The target was a peptidyl-prolyl cis-trans isomerase.

Target sequence: MPQESAPAPQEPQKPGSVSEVLGDRKPPKIEKPAGDPPAELKIEDEIVGEGAEAKAGDVLTVHYSGVAWSTGEEFDSSWPREPFQFVLGRGMVIEGWDEGLLGMKVGGRRRIIIPPQLGYGPAGAGDAIGPNETLIFVCDLVAAQPM

Starting minibinder: QEEEREERFAEEIVEFLLEKREEGNREAGFNSLRKEIREKFGDDLFTEEVKEKANNRLVEIIAEEQ

Folding the sequences together gives this model.
Amino acid sequence: MPQESAPAPQEPQKPGSVSEVLGDRKPPKIEKPAGDPPAELKIEDEIVGEGAEAKAGDVLTVHYSGVAWSTGEEFDSSWPREPFQFVLGRGMVIEGWDEGLLGMKVGGRRRIIIPPQLGYGPAGAGDAIGPNETLIFVCDLVAAQPM
Amino acid sequence: QEEEREERFAEEIVEFLLEKREEGNREAGFNSLRKEIREKFGDDLFTEEVKEKANNRLVEIIAEEQ
């Protein structure tokens, strides 16, 4: 591992960087869905960003909120803390994120509805996410940095 | 010495996750392996600060694999 590989992108996750890209944007309100969940990944841009387009291999910085379809209950959100970073398309996150965030533009807000096979499947995740749960995420893309 | 302990713990989590990834386990992330991480390392050390440190390090390693 090269000695000069500093974690340079990690410092910019200050509130000023989020404010510069997202302005005064507030956490999304994700209402409890009605009916049966979609069988396949569903992607809907609520706000189309004006910045760089996310590509596989980019380091993405996102704010997100996640809600379980069956209960309408929020199981996680980054908004009370710092945005989350990961490498897109490398299996650091569930498949629904790796597929659903491709092509998203910096500054945008995207809703992704993730069926269980692209989420946590029959096993679920701890106490927060039960078996075969459909997930609703709303993600705001703060940065996409090619590496 | 709390910060030094947190860094060592974060490195152990990263090593655990990297091992699972080398085995081909697409579930090798904090959320997908949360229960296993807590069983192996204990709840009292798996704080938001430790998760952030581990995630930052994991991002560095995976981004450099390109």
């Amino acid at each position: 591992m090269p000695q000069e590989s500093a974690p340079a992108p990690q410092e910019p996750q200050k509130p000023g960087s989020v404010s510069e890209v997202l302005g005064d944007r507030k956490p999304p309100k994700i209402e409890k869905p009605a009916g049966d969940p979609p069988a396949e990944l569903k992607i809907e841009d609520e706000i189309v960003g004006e910045g760089a387009e996310a590509k596989a291999g980019d380091v993405l910085t996102v704010h997100y909120s996640g809600v379980a379809w069956s209960t309408g209950e929020e199981f996680d959100s980054s908004w009370p803390r710092e945005p989350f970073q990961f490498v897109l398309g490398r299996g650091m996150v569930i498949e629904g994120w790796d597929e659903g965030l491709l092509g998203m533009k910096v500054g945008g807000r995207r809703r992704i509805i993730i069926p269980p096979q692209l989420g946590y499947g029959p096993a679920g995740a701890g106490d927060a996410i039960g078996p075969n749960e459909t997930l609703i995420f709303v993600c705001d893309l703060v940065a996409a940095q090619p590496m | 010495q709390e910060e030094e302990r947190e860094e060592r713990f974060a490195e152990e989590i990263v090593e655990f996750l990297l091992e699972k990834r080398e085995e081909g386990n697409r579930e090798a992330g904090f959320n997908s392996l949360r229960k296993e991480i807590r069983e192996k390392f204990g709840d009292d050390l798996f704080t938001e600060e430790v998760k952030e440190k581990a995630n930052n390090r994991l991002v560095e390693i995976i981004a450099e694999e390109q």

All structures and binding effects here were computed, and would need experiments to confirm them.

Step 1 combined R21A, R26N, G29A and N31F, which together appeared to disfavor predicted binding. In the starting binder, R21 hydrogen-bonded to the backbone of target R90 and G91, loop residue R26 formed a salt bridge with target E95, and N31 hydrogen-bonded to target Y120. G29 only grazed target M92. The variant could not be placed reliably, perhaps because its polar anchors went at once. The starting design remained the incumbent.

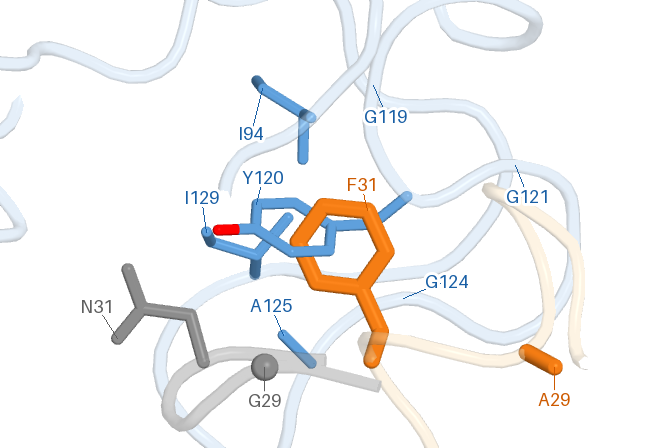
N31F and G29A laid onto the earlier pose near target I94, Y120, A125 and I129, with old side chains gray, new ones orange and target residues blue. Each close-up shows one of several predicted models, with close polar atoms joined by dashes; only those that persist from model to model count as bonds in the text.

In step 2, given N31F and E52Q, predicted binding rose. The pose shifted, and position 31 in helix 2 traded its hydrogen bond to target Y120 for packing against target F75, D76, A125, A128 and I129, a mostly nonpolar patch suited to a phenyl ring. Binder R26 gained packing on target G91, V93 and I94, while Q52 in helix 3 merely brushed target E82. F31 was the likelier contributor, although it had not rescued step 1. Both substitutions entered the incumbent.

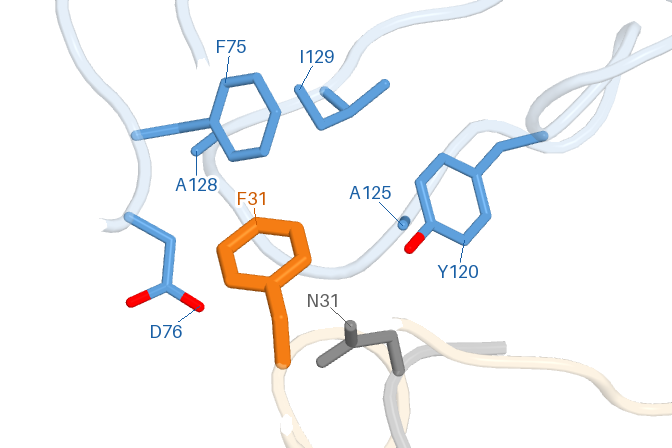
N31F with target F75, D76, Y120, A125, A128 and I129.

Step 3 made R26K, A28Q and F31V, and in the modelling these severely compromised binding. No dependable pose emerged. Binder R26 had by now paired with target D98, and loop residue A28 had rested on target W97 with its backbone bonded to target Y120. Glutamine may have been too bulky there, and valine too short to fill the space of F31. The incumbent stood.

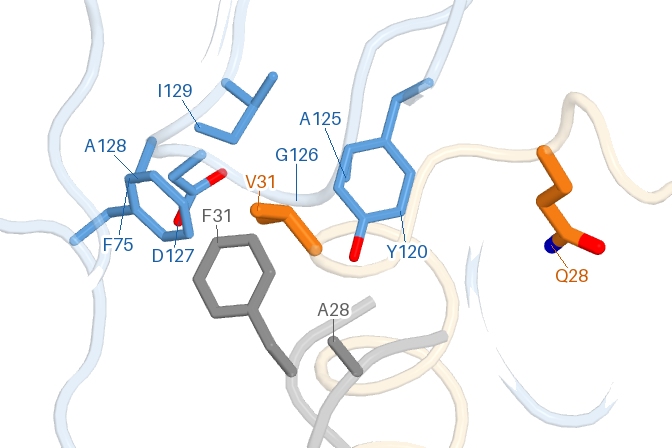
F31V and A28Q laid onto the earlier pose near target F75, Y120, A125 and I129.

With R21A, R26Q, E48D and V59Q in step 4, binding was expected to be much weaker. Besides removing both anchoring arginines, the set shortened binder E48, which had formed a salt bridge with target R81. It also put an amide where binder V59 had packed on the target's own V59, Q85 and M92. Any of these could have left the pose unresolved, and none was kept.

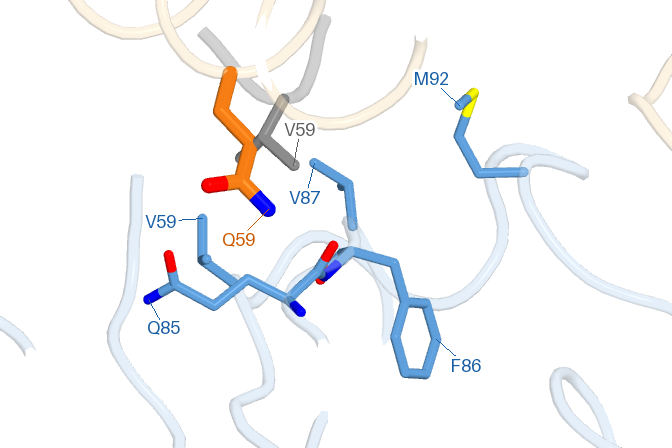
V59Q with target V59, Q85, F86, V87 and M92.

Step 5 evaluated R26E, E27Q, K35R and E65R. The predicted verdict was a large loss, with no trustworthy pose. Binder K35 had paired with target D127, while E27 and E65 had only skimmed the target. The charge reversal at 26 was the main suspect, since it put an acid where arginine had met target D98. The incumbent was unchanged.

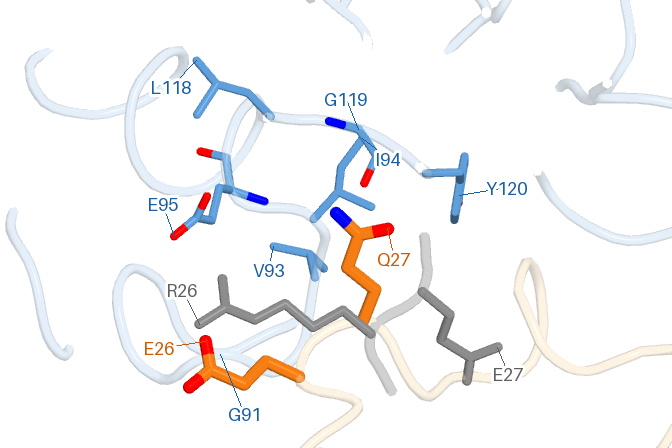
R26E and E27Q laid onto the earlier pose near target G91, V93, I94, E95 and Y120.

Taken together, R21K, R26K, N56S and A63Q in step 6 appeared to strongly disfavor computed binding. The binder found no settled position and the set was dropped. Lysine preserved the charges at 21 and 26 but lacked arginine's flat, multi-donor guanidinium group, so charge alone may not have sufficed. However, binder A63 had packed on target M147 and N56 had lightly touched target Q85, so those changes could also have mattered.

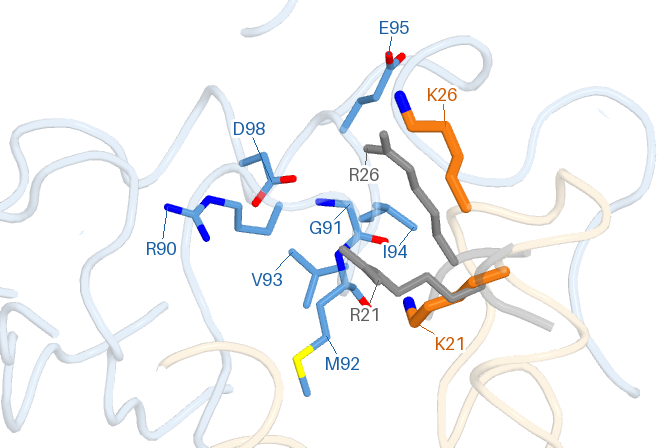
R26K and R21K laid onto the earlier pose near target R90, G91, V93, I94, E95 and D98.

In step 7, given E48N, Q52E and L58K in helix 3, predicted binding dropped sharply. The set removed the acid paired with target R81, restored an acid near target E82, and put a charge where leucine had packed on target M92. Each was plausibly costly, but without a credible pose they could not be told apart. The incumbent stayed.

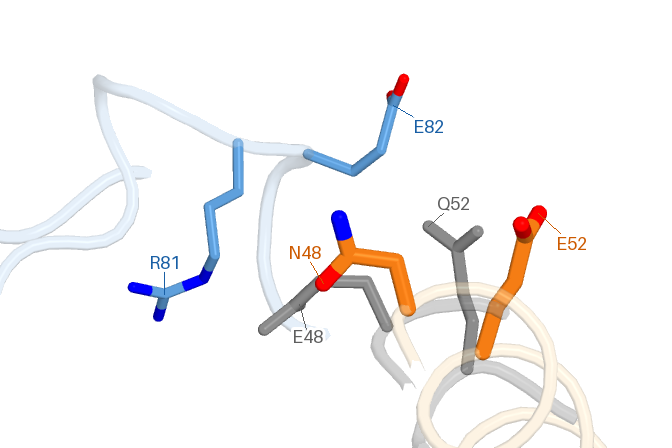
Q52E and E48N laid onto the earlier pose near target R81 and E82.

Step 8 made E27D, K35L, N56R and I62V, and in the modelling these greatly boosted binding. Binder E27 had barely met the target, but D27 hydrogen-bonded to target Y120 and formed a backbone-to-backbone bond with target I94. Binder A28 gained packing on target I94 and F137, and F30 on target F84, suggesting that the shorter acid let the loop seat more closely. V62 kept isoleucine's packing on target V87, R90 and M92, and R56 made no lasting contact. The gain came despite lost salt bridges from binder 35 to target D127 and from R26 to target D98. All four substitutions joined the incumbent.

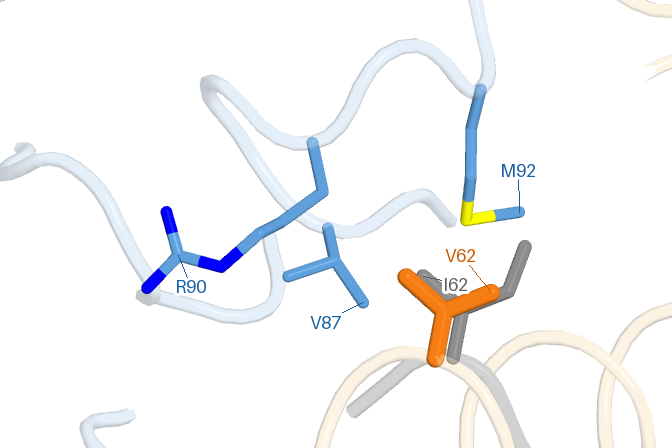
I62V with target V87, R90 and M92.

With F31G and A63V in step 9, binding was expected to be far poorer. The binder adopted a different pose. G31, having no side chain, kept none of the packing on target F75, D76, A125 and I129, and V63 left target M147 for glancing contact with target Q85 and Q145. Losing the ring was the likelier cause. Neither substitution was retained.

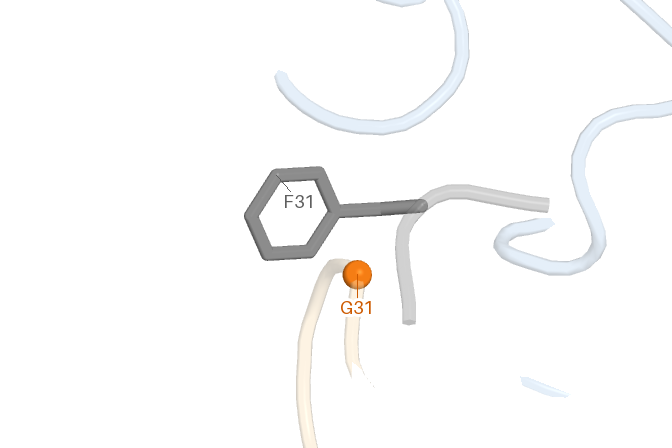
F31G, with the old binder laid onto the new pose.

Step 10 evaluated F31H and K51L. The predicted verdict was a large loss, and the pose was uncertain. Removing binder K51 from beside the like-charged target R81 should have eased repulsion, which pointed suspicion at H31. Histidine kept a ring, but a smaller and more polar one that probably suited the nonpolar patch less well. The incumbent held.

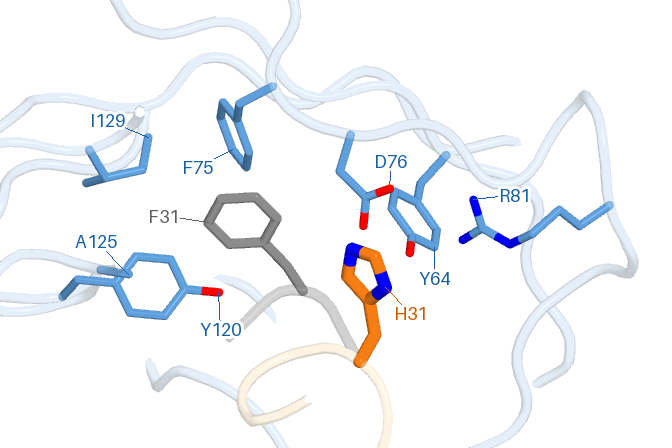
F31H laid onto the earlier pose near target Y64, F75, D76, A125 and I129.

Taken together, A28V, E48Q, N55S and Q66K in step 11 appeared to weigh heavily against predicted binding. Binder A28 had nestled against target I94, W97 and F137, but in the shifted pose V28 made no stable contact, and D27 lost its backbone bond to target I94. Branched valine may not have fitted. K66 also lost glutamine's hydrogen bond to target R90. S55 still bonded to the backbone of target Q85, and Q48 gained a hydrogen bond to target R81, yet the set was rejected.

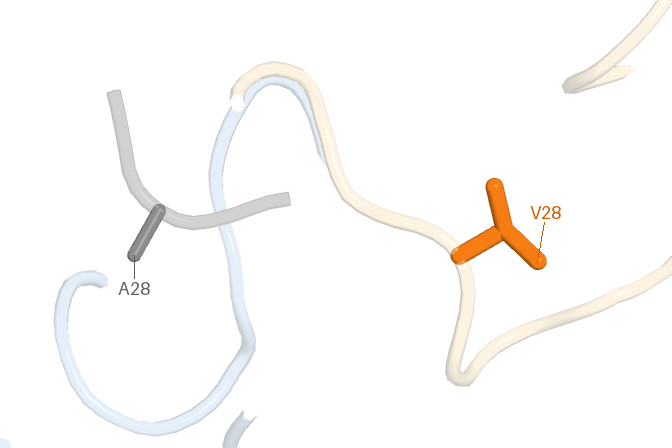
A28V, with the old binder laid onto the new pose.

In step 12, given R21H and R26Q, predicted binding fell steeply. Binder R21 had bonded to the backbone of target R90 and packed on target M92, while R26 had lain along target G91, V93 and I94 and paired with target E95. In the new, different pose, neither replacement held on to the target. With nothing else changed, this showed that at least one arginine mattered, and the incumbent kept both.

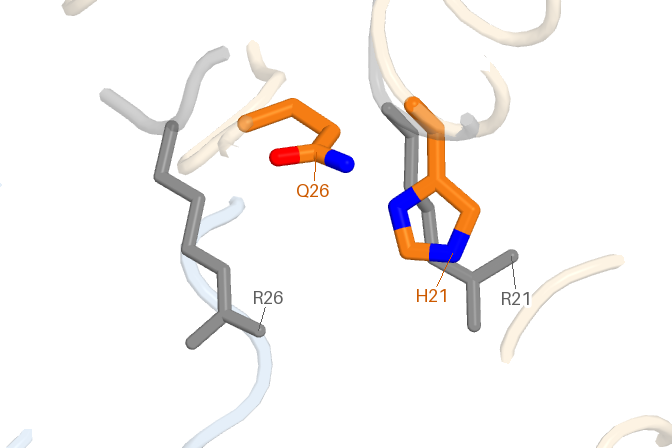
R26Q and R21H, with the old binder laid onto the new pose.

Step 13 made A28F, V62D and Q66E, and in the modelling these badly compromised binding. No reliable complex resulted. Phenylalanine probably overfilled the site that alanine had occupied beside target W97, while D62 brought a charge against nonpolar target V87 and M92. E66 replaced the glutamine that had bonded to target R90. The incumbent was kept.

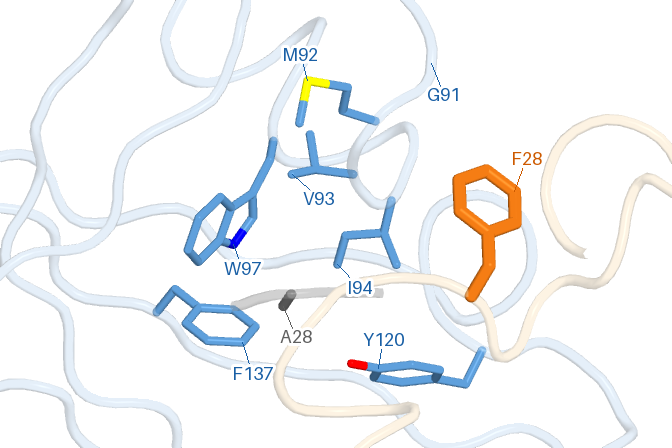
A28F laid onto the earlier pose near target I94, W97, Y120 and F137.

With E12K, S32A and K51S in step 14, binding was expected to improve. S51 no longer put a positive charge near target R81, a plausible source of the gain, although K51L had not rescued step 10. Position 12 in helix 1 stayed off the interface, and A32, like serine, only grazed target Y120 and A125. Elsewhere, binder R26 gained a bond to the backbone of target V93 and regained target D98, and A28 packed on target Y120, while R34 lost its salt bridge to target D76. All three substitutions entered the incumbent.

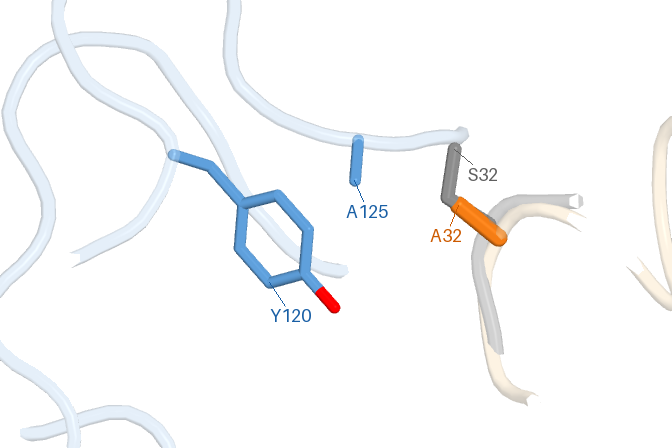
S32A with target Y120 and A125.

Step 15 evaluated R34D, L58I and A63W. The predicted verdict was a large loss. Binder R34 had packed on target R81 despite their like charges, and D34 lost that contact. I58 still met target M92, and W63 spread from target M147 onto target V59 and P146. Meanwhile, binder R26 lost target E95 and A28 lost its packing on target Y120. Extra contact at the end of helix 3 apparently did not offset a loosened loop, and the incumbent remained.

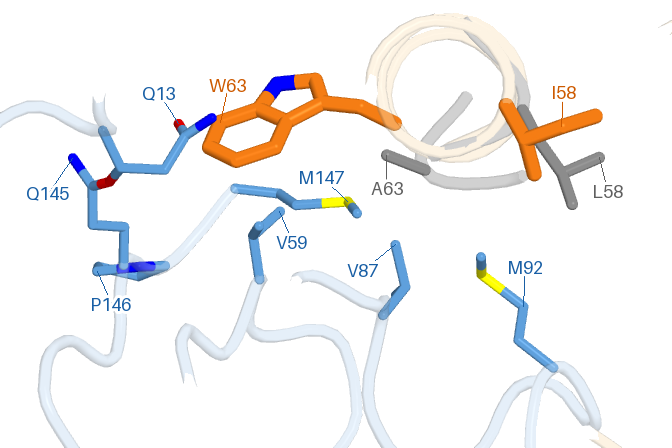
A63W and L58I with target V59, V87, M92, P146 and M147.

Taken together, G29Q and V62Y in step 16 appeared to strongly disfavor computed binding. Binder G29 had sat lightly against target Y64, F84 and W97, whereas Q29 packed on target M92. Y62 kept valine's partners and added a backbone bond to target R90. However, binder R21 lost its bond to target R90, and R26 came off target V93 and I94. Bulk at either site may have displaced the arginines, and both substitutions were discarded.

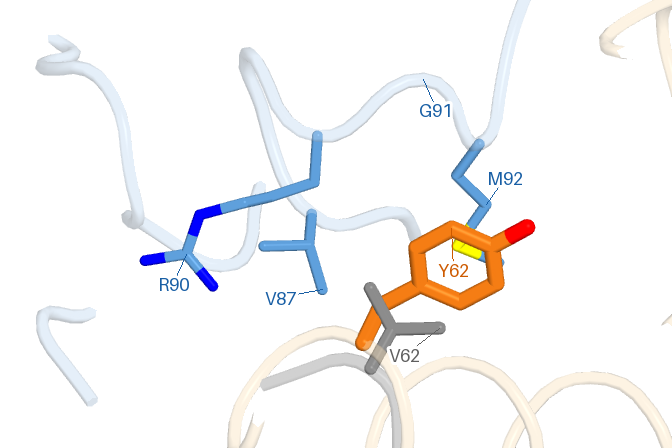
V62Y with target V87, R90, G91 and M92.

In step 17, given R21W, D27E and F31M, predicted binding dropped substantially. W21 still bonded to the backbone of target R90 but not G91. E27 lost aspartate's bonds to target I94 and Y120, and M31 moved onto target Y64, W97 and F137, keeping only target D76 of its former partners. Binder R26 also left target V93 and I94, suggesting an unseated loop. The incumbent stood.

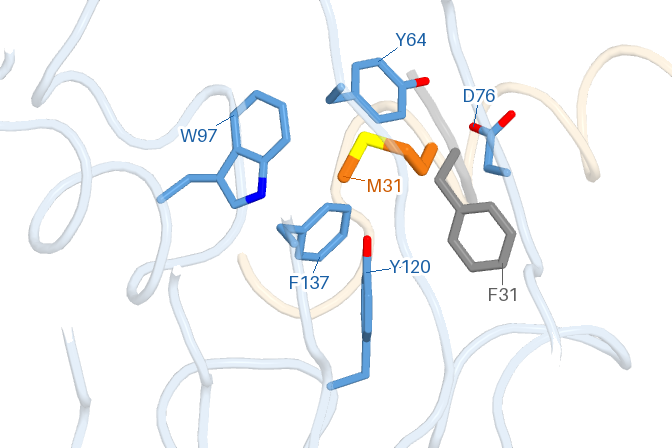
F31M with target Y64, D76, W97, Y120 and F137, with the old binder laid onto the new pose.

Step 18 made R26M, F31W, Q52F and V62F, and in the modelling these greatly weakened binding. The variant had no convincing pose and was set aside. Methionine could not reproduce the salt bridges to target E95 and D98. The larger rings may also have crowded the sites where binder F31 met target F75, Q52 met target E82 and V62 met target V87.

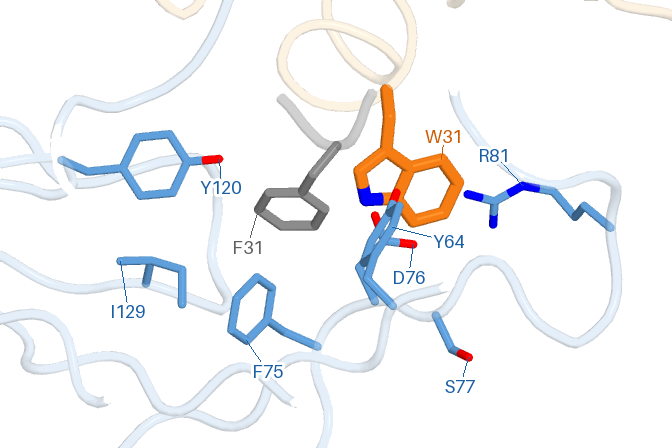
F31W laid onto the earlier pose near target Y64, F75, D76, Y120 and I129.

With D27E, R34K and V62I in step 19, binding was expected to be much worse, conservative as the changes were. E27 kept the backbone bond to target I94 but lost the bond to target Y120. K34 stayed near target R81 without packing on it, and I62 had the same partners as valine. Binder R26 lost target E95 and its bond to the backbone of target V93. As in step 17, the longer acid may have disturbed the loop, although it was never tested alone. The incumbent was retained.

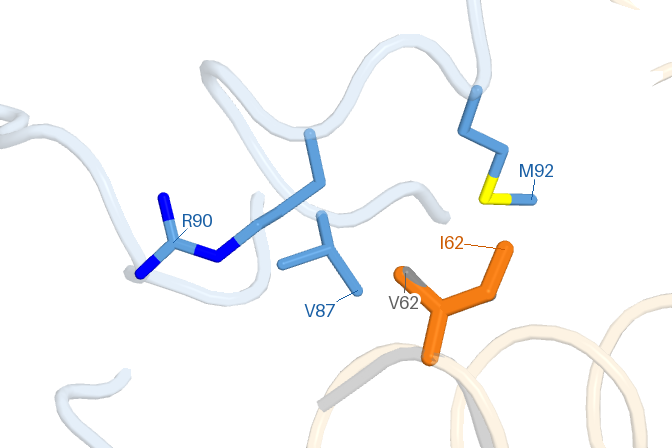
V62I with target V87, R90 and M92.

The best design was the incumbent from step 14, carrying E12K, E27D, N31F, S32A, K35L, K51S, E52Q, N56R and I62V. It was predicted to bind far better than the start, with a confidently modelled interface.

Final sequence: QEEEREERFAEKIVEFLLEKREEGNRDAGFFALRLEIREKFGDDLFTEEVSQKANRRLVEIVAEEQ

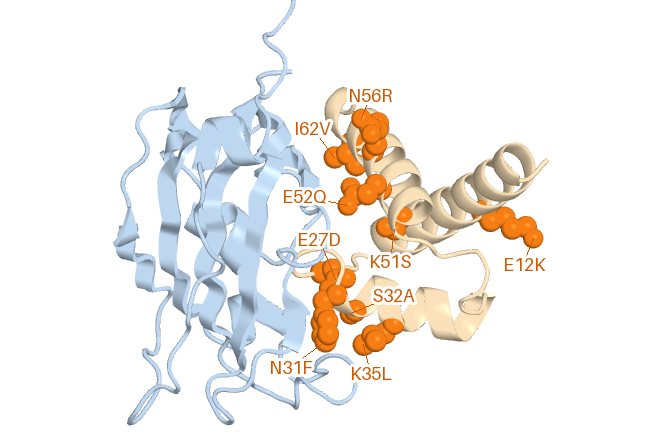
The whole final complex, with the target pale blue, the binder pale orange and side chains that differ from the start as orange spheres.

Since substitutions always came in groups, preferences at single positions remained inferences. The predictions favored a closely seated binder loop, flanked by R21 bonding to the backbone of target R90 and G91, and by F31 on the patch around target F75, A125 and I129. Within the loop, they favored arginine at 26 for target E95 and D98, a short acid at 27 for target Y120, alanine at 28 against target I94, W97 and F137, glycine at 29, and F30 on target F84.

Along helix 3, they favored modest nonpolar side chains: binder L58 and V62 on target M92, V59 on the target's V59, and A63 on target M147. Polar support came from binder E48 pairing with target R81 and N55 bonding to the backbone of target Q85, with neutral residues at 51 and 52. The predictions argued against replacing the arginines at 21 and 26, enlarging 27 to 29, exchanging F31, or putting charge or bulk on the nonpolar face of helix 3. New contacts elsewhere did not pay when the loop lost its hold.